A glutamate stood out at this site, a negative charge beside a largely hydrophobic stretch of helix. It belonged to a DUF982 domain-containing protein from Rhizobium, targeted here by a nanobody.

Target sequence: MPELSPVPIKEISAQIHGVGGYKTVHTVADLAGILMSNNWPKKAGDPFFQRAIAACLTALEVQGQGEKARKAFVDAARKAGITVLPDDAVRH

Starting nanobody: QVQLVESGGGLVQAEGSLRLSCLVSGDVSFILYIGWYRQAPGKQREFVARINVLDKTYYADSVRGRFTISKDNSKKTLYLQMGSLQPEDTAVYYCRLFSSEHYWGQGTQVTVSS

Backbone model:
């Protein structure tokens, strides 16, 4: 098994602490932490949550694919009603 | 802070068994992986076994089929049941927790005599 590291990602800020309450993270390990936190609204029975946590664990196990895990996190956040920046703010 | 305390090490004859415990204490918001590593004299520390947050288990090839990792969430305790022990299993065994950071225990000595 490869040595575990947090696996870097492009910066993301998730609104998990109410209005204006963003948490900014830079690693897959931190994405998984947000998903598993008490601030995440629904875990059991949510296929978006399940895909996101699975993608995070896969990235940690292979020590790569951080951006794939980040994308799965963004999809889960949007389904859960959690705003993510910059992803939700970018319009051109 | 998070603290990991191993116990259950000792001297055992070849083909014997031991059960290691790791007590997790402190402010642990989440655990992505928790597991065991070992270091024999003059060797680099190596992976033994771990459990991820979804309860999937992983084993090094050298221990697969002989060692079983398990946990008891109510006791905040990780276990390693070691069977069919051989002299090459002699090492200091470390509990390791991975969240956004790595935490290590102090280690417990396992010595397997021939």
């Amino acid at each position: 098994m490869p040595e575990l590291s947090p696996v870097p990602i492009k910066e993301i800020s998730a609104q998990i602490h109410g209005v204006g309450g963003y948490k900014t993270v830079h690693t897959v390990a931190d994405l998984a932490g947000i998903l598993m936190s008490n601030n995440w609204p629904k875990k059991a029975g949510d296929p978006f949550f399940q895909r996101a946590i699975a993608a995070c664990l896969t990235a940690l196990e292979v020590q790569g694919q951080g951006e794939k895990a980040r994308k799965a996190f963004v999809d889960a956040a949007r389904k859960a009603g959690i705003t993510v920046l910059p992803d939700d703010a970018v319009r051109h | 802070q998070v603290q990991l305390v191993e116990s259950g090490g000792g001297l055992v004859q070849a083909e014997g068994s031991l059960r290691l415990s790791c007590l997790v204490s402190g402010d642990v918001s989440f655990i992505l992986y928790i597991g065991w590593y070992r270091q024999a004299p003059g060797k680099q520390r190596e992976f033994v076994a771990r459990i991820n947050v979804l309860d999937k288990t992983y084993y090094a090839d050298s221990v697969r089929g002989r060692f079983t990792i398990s946990k008891d969430n109510s006791k905040k305790t990780l276990y390693l049941q070691m069977g069919s022990l051989q002299p090459e299993d002699t090492a200091v065994y470390y509990c390791r927790l991975f969240s956004s950071e790595h935490y290590w225990g102090q280690g417990t000595q396992v010595t397997v005599s021939s």

The structures were computed, and every effect on binding was a prediction rather than a measurement. Numbering ran sequentially along each chain, without an antibody scheme. The glutamate was the target's Glu61, next to Ile53, Leu57 and Leu60; the site also took in a helical stretch from Ala29 to Met36 and the N-terminal loop, Met1 to Pro6. Each mutant was made from the best design so far, the template, and compared with it.

With tyrosine in place of the binder's Phe30, alanine in place of Val53 and phenylalanine in place of Leu54, predicted binding got worse. Phe30 had rested on the target's Gly33, while the other positions, in CDR2, covered its Ile53 and Leu57. Reshaping that hydrophobic cover may have spoiled the fit, but the mutant could not be placed reliably.

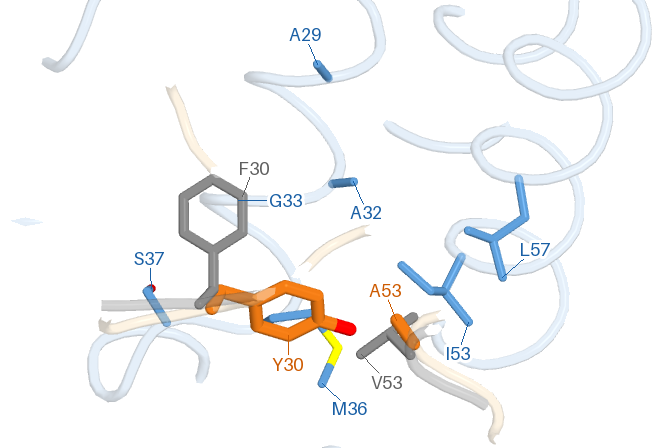
Tyrosine for Phe30 and alanine for Val53, overlaid on the template's pose near the target's Gly33, Met36, Ile53 and Leu57, with old side chains gray, new ones orange and target residues blue. Here and below, any dashes link polar atoms that lie close in one sampled model; the text follows the consensus of the predictions, so the two can differ.

With asparagine in place of the binder's Tyr58, the modelled grip neither tightened nor loosened appreciably. The CDR2 tyrosine had lain against the target's Glu61, and the shorter amide found no lasting partner. That contact seemed dispensable in this template, which was kept.

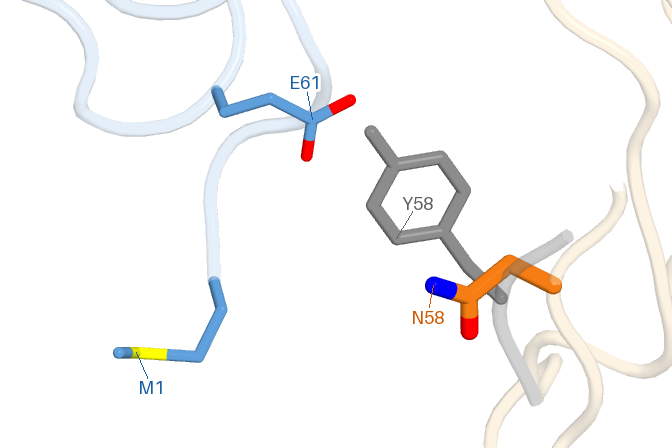
Asparagine for Tyr58, with the target's Met1 and Glu61.

A binder with proline in place of Phe30, leucine in place of Arg96 and tyrosine in place of Ser99 was expected to bind about as avidly as the template. Arg96's salt bridge to the target's Glu3 vanished, but the binder's Tyr37, His102 and Trp104 closed around that glutamate, perhaps compensating. The proline reached the target's Met36 as well as Gly33, while position 99 still only grazed its Ala29. None was retained.

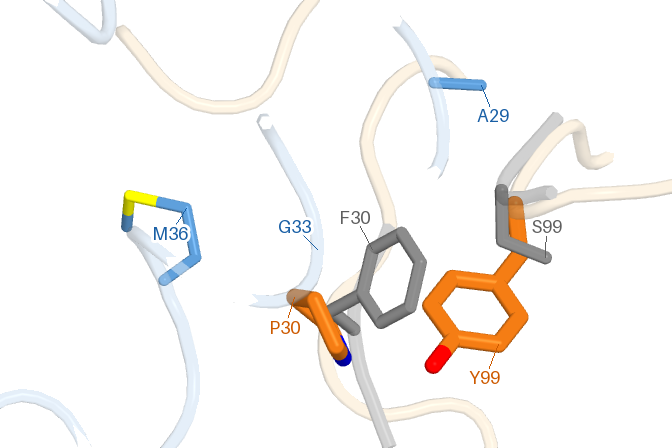
Proline for Phe30 and tyrosine for Ser99, with the target's Ala29, Gly33 and Met36.

For the mutant with arginine in place of both Asn52 and His102 of the binder, predicted affinity fell sharply. Asn52 had just brushed the target's Leu57, and His102 had lain on its Leu4, hydrogen-bonding to the backbone. Long, charged side chains plausibly suited neither leucine, though no dependable pose emerged.

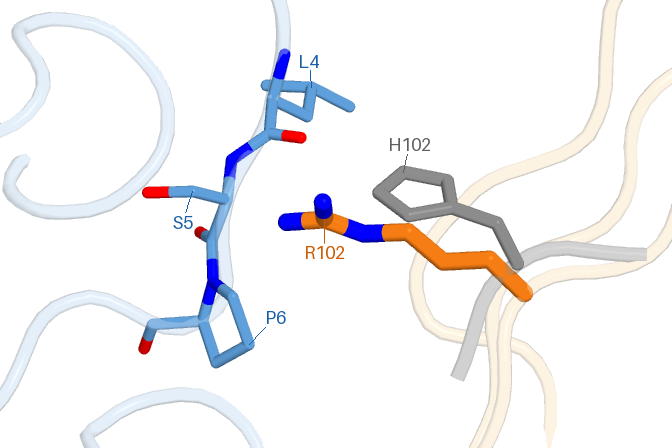
Arginine for His102, overlaid on the template's pose beside the target's Leu4, Ser5 and Pro6.

Introduced into the binder's CDR3, isoleucine in place of Phe98 improved predicted binding. The ring had touched the target's Leu4, Ser5, Ala29 and Leu60, whereas isoleucine kept only Leu4, so its own contacts did not explain the gain. The binder's Arg96 added a hydrogen bond to the backbone of the target's Glu3, which may have helped. This became the template.

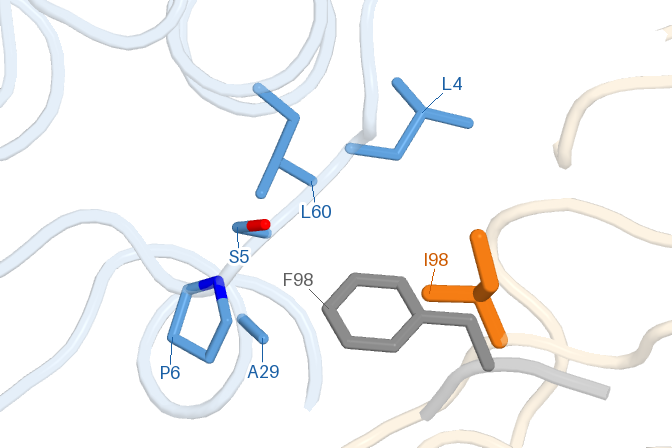
Isoleucine for Phe98, with the target's Leu4, Ser5, Ala29 and Leu60.

When it came to tyrosine in place of the binder's Arg50, arginine in place of Asn52 and leucine in place of Ile98, computed binding got much worse. Arg50 and Ile98 had both leaned on the target's Leu4, and the mutant had no trustworthy pose. Arginine at 52 had now accompanied two large losses, though never alone.

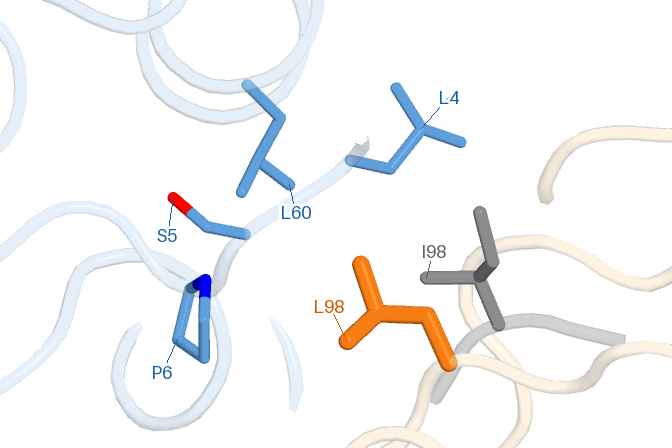
Leucine for Ile98, with the target's Leu4, Ser5, Pro6 and Leu60.

The predicted grip loosened greatly with tyrosine in place of the binder's Leu32, proline in place of Tyr58 and histidine in place of Arg96. The original residues had covered the target's Ala29 and Ala32, hydrogen-bonded to its Glu61 and paired with its Glu3, respectively. Crowding, a strained backbone or the lost charge could each have contributed; the pose was too uncertain to say.

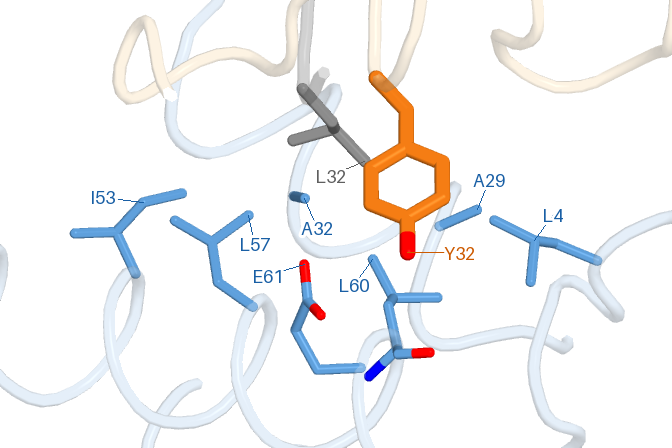
Tyrosine for Leu32, with the target's Ala29, Ala32, Leu57 and Leu60.

The binder with phenylalanine in place of His102 was expected to bind more avidly than the template. A hydrogen bond to the backbone of the target's Leu4 gave way to packing along Leu4, Ser5 and Pro6, suggesting that this loop welcomed a nonpolar ring. The binder's Arg50 also formed a salt bridge with the target's Glu61, although its Tyr58 and Arg96 lost their hydrogen bonds. The phenylalanine was carried forward.

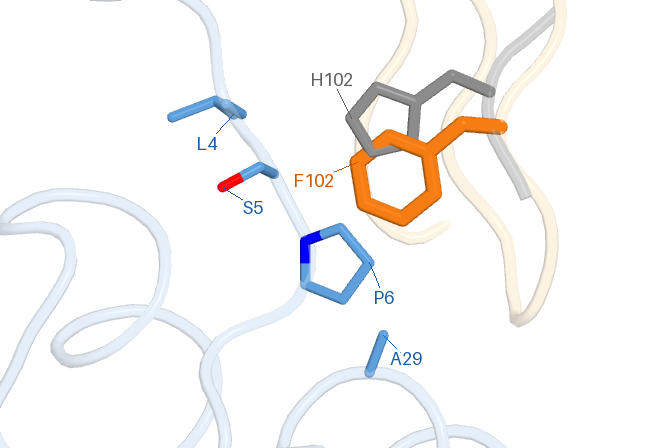
Phenylalanine for His102, with the target's Leu4, Ser5 and Pro6.

With threonine in place of the binder's Phe30, serine in place of Tyr33 and phenylalanine in place of Val53, computed affinity dropped steeply. Tyr33, in CDR1, had spanned the target's Leu4, Leu57, Leu60 and Glu61, far more than serine could cover, and the other positions had shared its Met36. Lost packing was a likely cause, but there was no credible pose to confirm it.

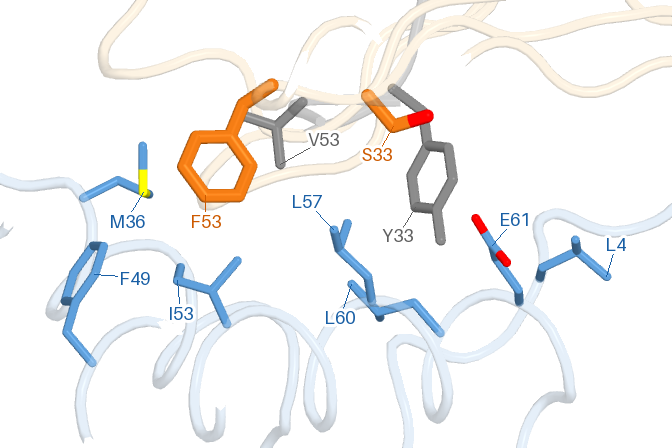
Phenylalanine for Val53 and serine for Tyr33, with the target's Met36, Ile53, Leu57, Leu60 and Glu61.

Introduced into this newer template, asparagine in place of the binder's Tyr58 impaired predicted binding. As before, packing against the target's Glu61 disappeared with nothing steady replacing it. The contacts did not reveal why the same loss now mattered.

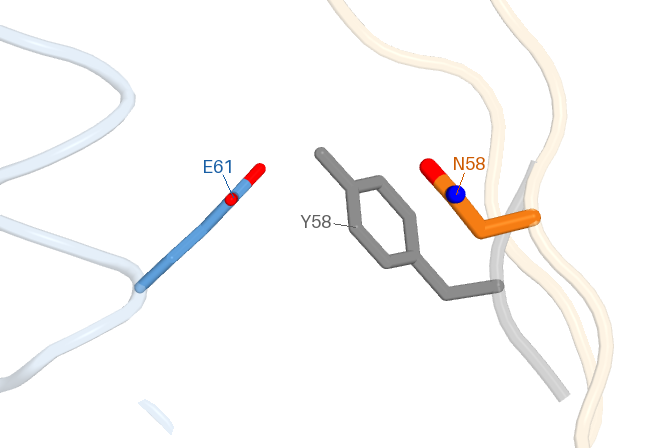
Asparagine for Tyr58, with the target's Glu61.

As for leucine in place of the binder's Val53, modelled binding got worse. Both side chains met the target's Met36, Ile53 and Leu57, so the extra carbon bought no new partner, and the contacts left the decline unexplained.

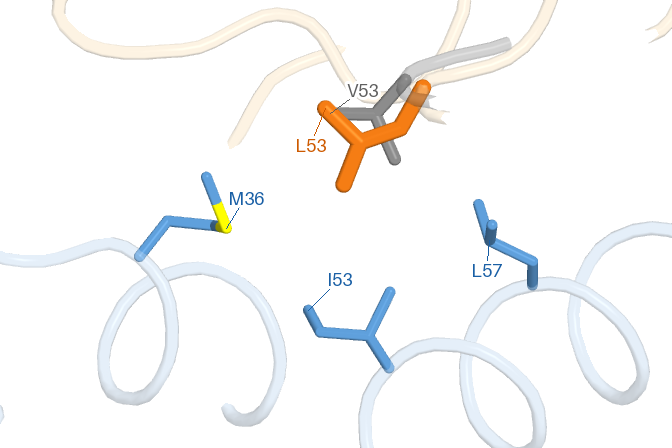
Leucine for Val53, with the target's Met36, Ile53 and Leu57.

The computed grip loosened with arginine in place of the binder's Tyr58. Packing on the target's Glu61 was exchanged for a salt bridge to it. An exposed ion pair must pay for displacing water, and this one perhaps returned less than the ring had.

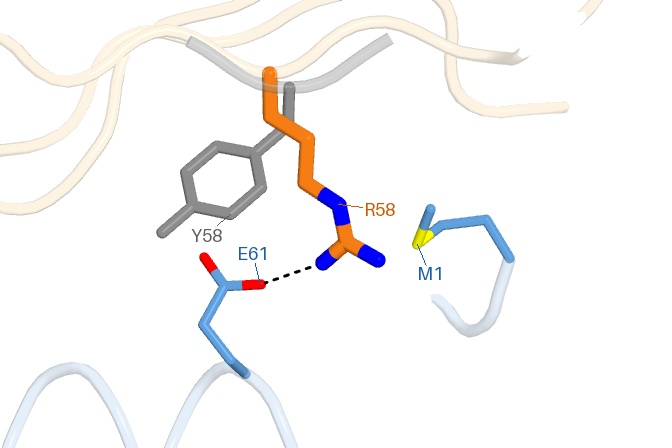
Arginine for Tyr58, with the target's Met1 and Glu61.

A binder with tyrosine in place of Ile98 and threonine in place of Ser100 was predicted to bind more avidly than the template. Position 98 traded the target's Leu4 for its Ala29 and Leu60, and threonine settled against its Asp30, which serine had only skimmed. The binder's Tyr58 also regained its hydrogen bond to the target's Glu61. Closer packing on the helices probably helped, though neither substitution could be credited alone. Both entered the template.

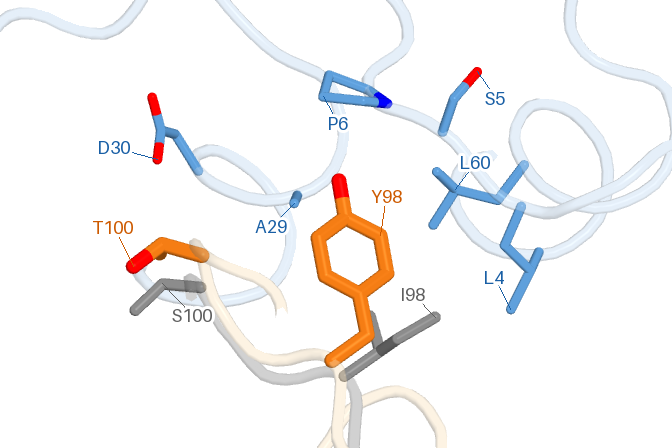
Tyrosine for Ile98 and threonine for Ser100, with the target's Leu4, Ala29, Asp30 and Leu60.

For the mutant with phenylalanine in place of the binder's Tyr33, predicted affinity fell a long way. The ring stayed among the target's leucines, but without the hydroxyl the hydrogen bonds to its Glu61 and Leu57 backbone were gone. The binder's Leu32 and Phe102 also slipped off the target's Ala29 and Ser5, although its Leu54 reached the target's Ala54. Losing those bonds with no polar replacement probably accounted for much of the cost.

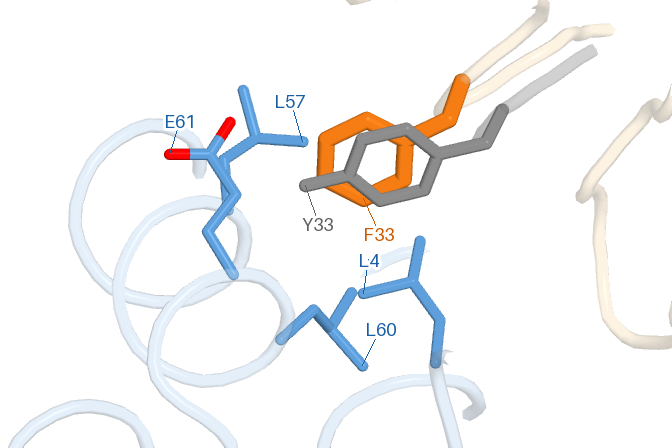
Phenylalanine for Tyr33, with the target's Leu4, Leu57, Leu60 and Glu61.

Introduced into the binder's CDR2, histidine in place of Arg50 severely impaired predicted binding. Arginine had lain against the target's Leu4, while the shorter histidine met Met1 instead. The binder's Tyr98 shifted from the target's Ala29 to Leu4, and its Tyr58 stopped packing on Glu61, suggesting that the long arginine had helped hold the surrounding contacts in place.

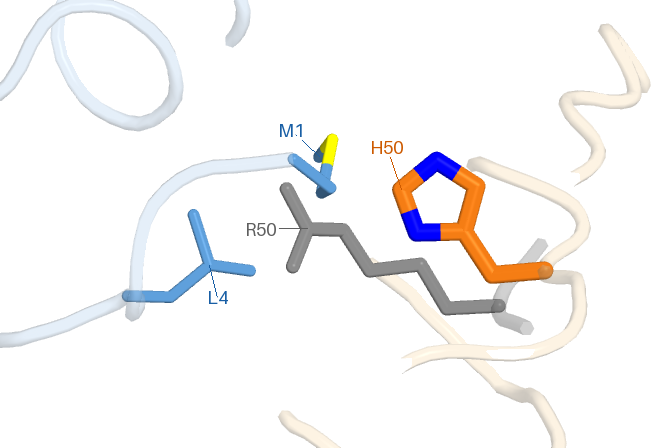
Histidine for Arg50, with the target's Met1 and Leu4.

When it came to phenylalanine in place of the binder's Tyr33, leucine in place of Val53 and asparagine in place of Tyr58 together, predicted binding got better. Each had been unfavorable alone in this template or the previous one. Phe33 again gave up the hydrogen bonds, Leu53 kept valine's partners, and the binder's Leu54 reached the target's Ala54. Now, however, Asn58 moved to the target's Met1 and the binder's Lys56 formed a salt bridge with Glu61. Removing both tyrosines may have let the lysine satisfy that carboxylate. All three were kept.

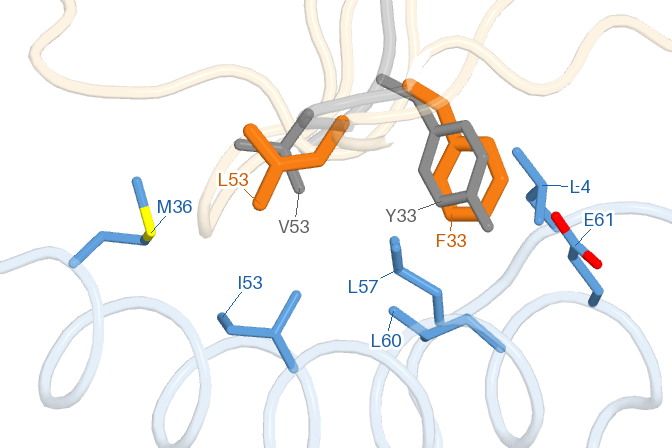
Phenylalanine for Tyr33 and leucine for Val53, with the target's Met36, Ile53, Leu57, Leu60 and Glu61.

That mutant was the best design overall, with a confidently modelled interface and predicted binding far better than at the start. It differed from the starting nanobody at Phe33, Leu53, Asn58, Tyr98, Thr100 and Phe102.

Final nanobody: QVQLVESGGGLVQAEGSLRLSCLVSGDVSFILFIGWYRQAPGKQREFVARINLLDKTNYADSVRGRFTISKDNSKKTLYLQMGSLQPEDTAVYYCRLYSTEFYWGQGTQVTVSS

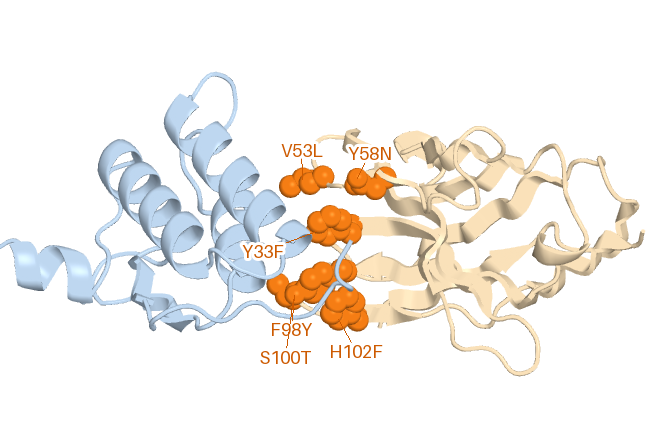
The whole final complex, with the target pale blue, the binder pale orange and side chains differing from the start as orange spheres.

The predictions favored a hydrophobic center with polar partners for the target's glutamates. They placed an aromatic ring at binder position 33, against the target's Leu4, Leu57 and Leu60, and aliphatic side chains at 32, 53 and 54 over the helices. They preferred phenylalanine at binder position 102 and arginine at 50 along the N-terminal loop, with tyrosine at 98 paired with threonine at 100. The target's Glu3 was met by the binder's Arg96 and Tyr37, and its Glu61 either by tyrosine hydroxyls or by the binder's Lys56 and Asn52.

They disfavored removing the binder's Tyr33 hydroxyl by itself, histidine at 50, arginine at 58 and the combinations carrying arginine at 52. Phenylalanine at 33, leucine at 53 and asparagine at 58 were favored only as a set.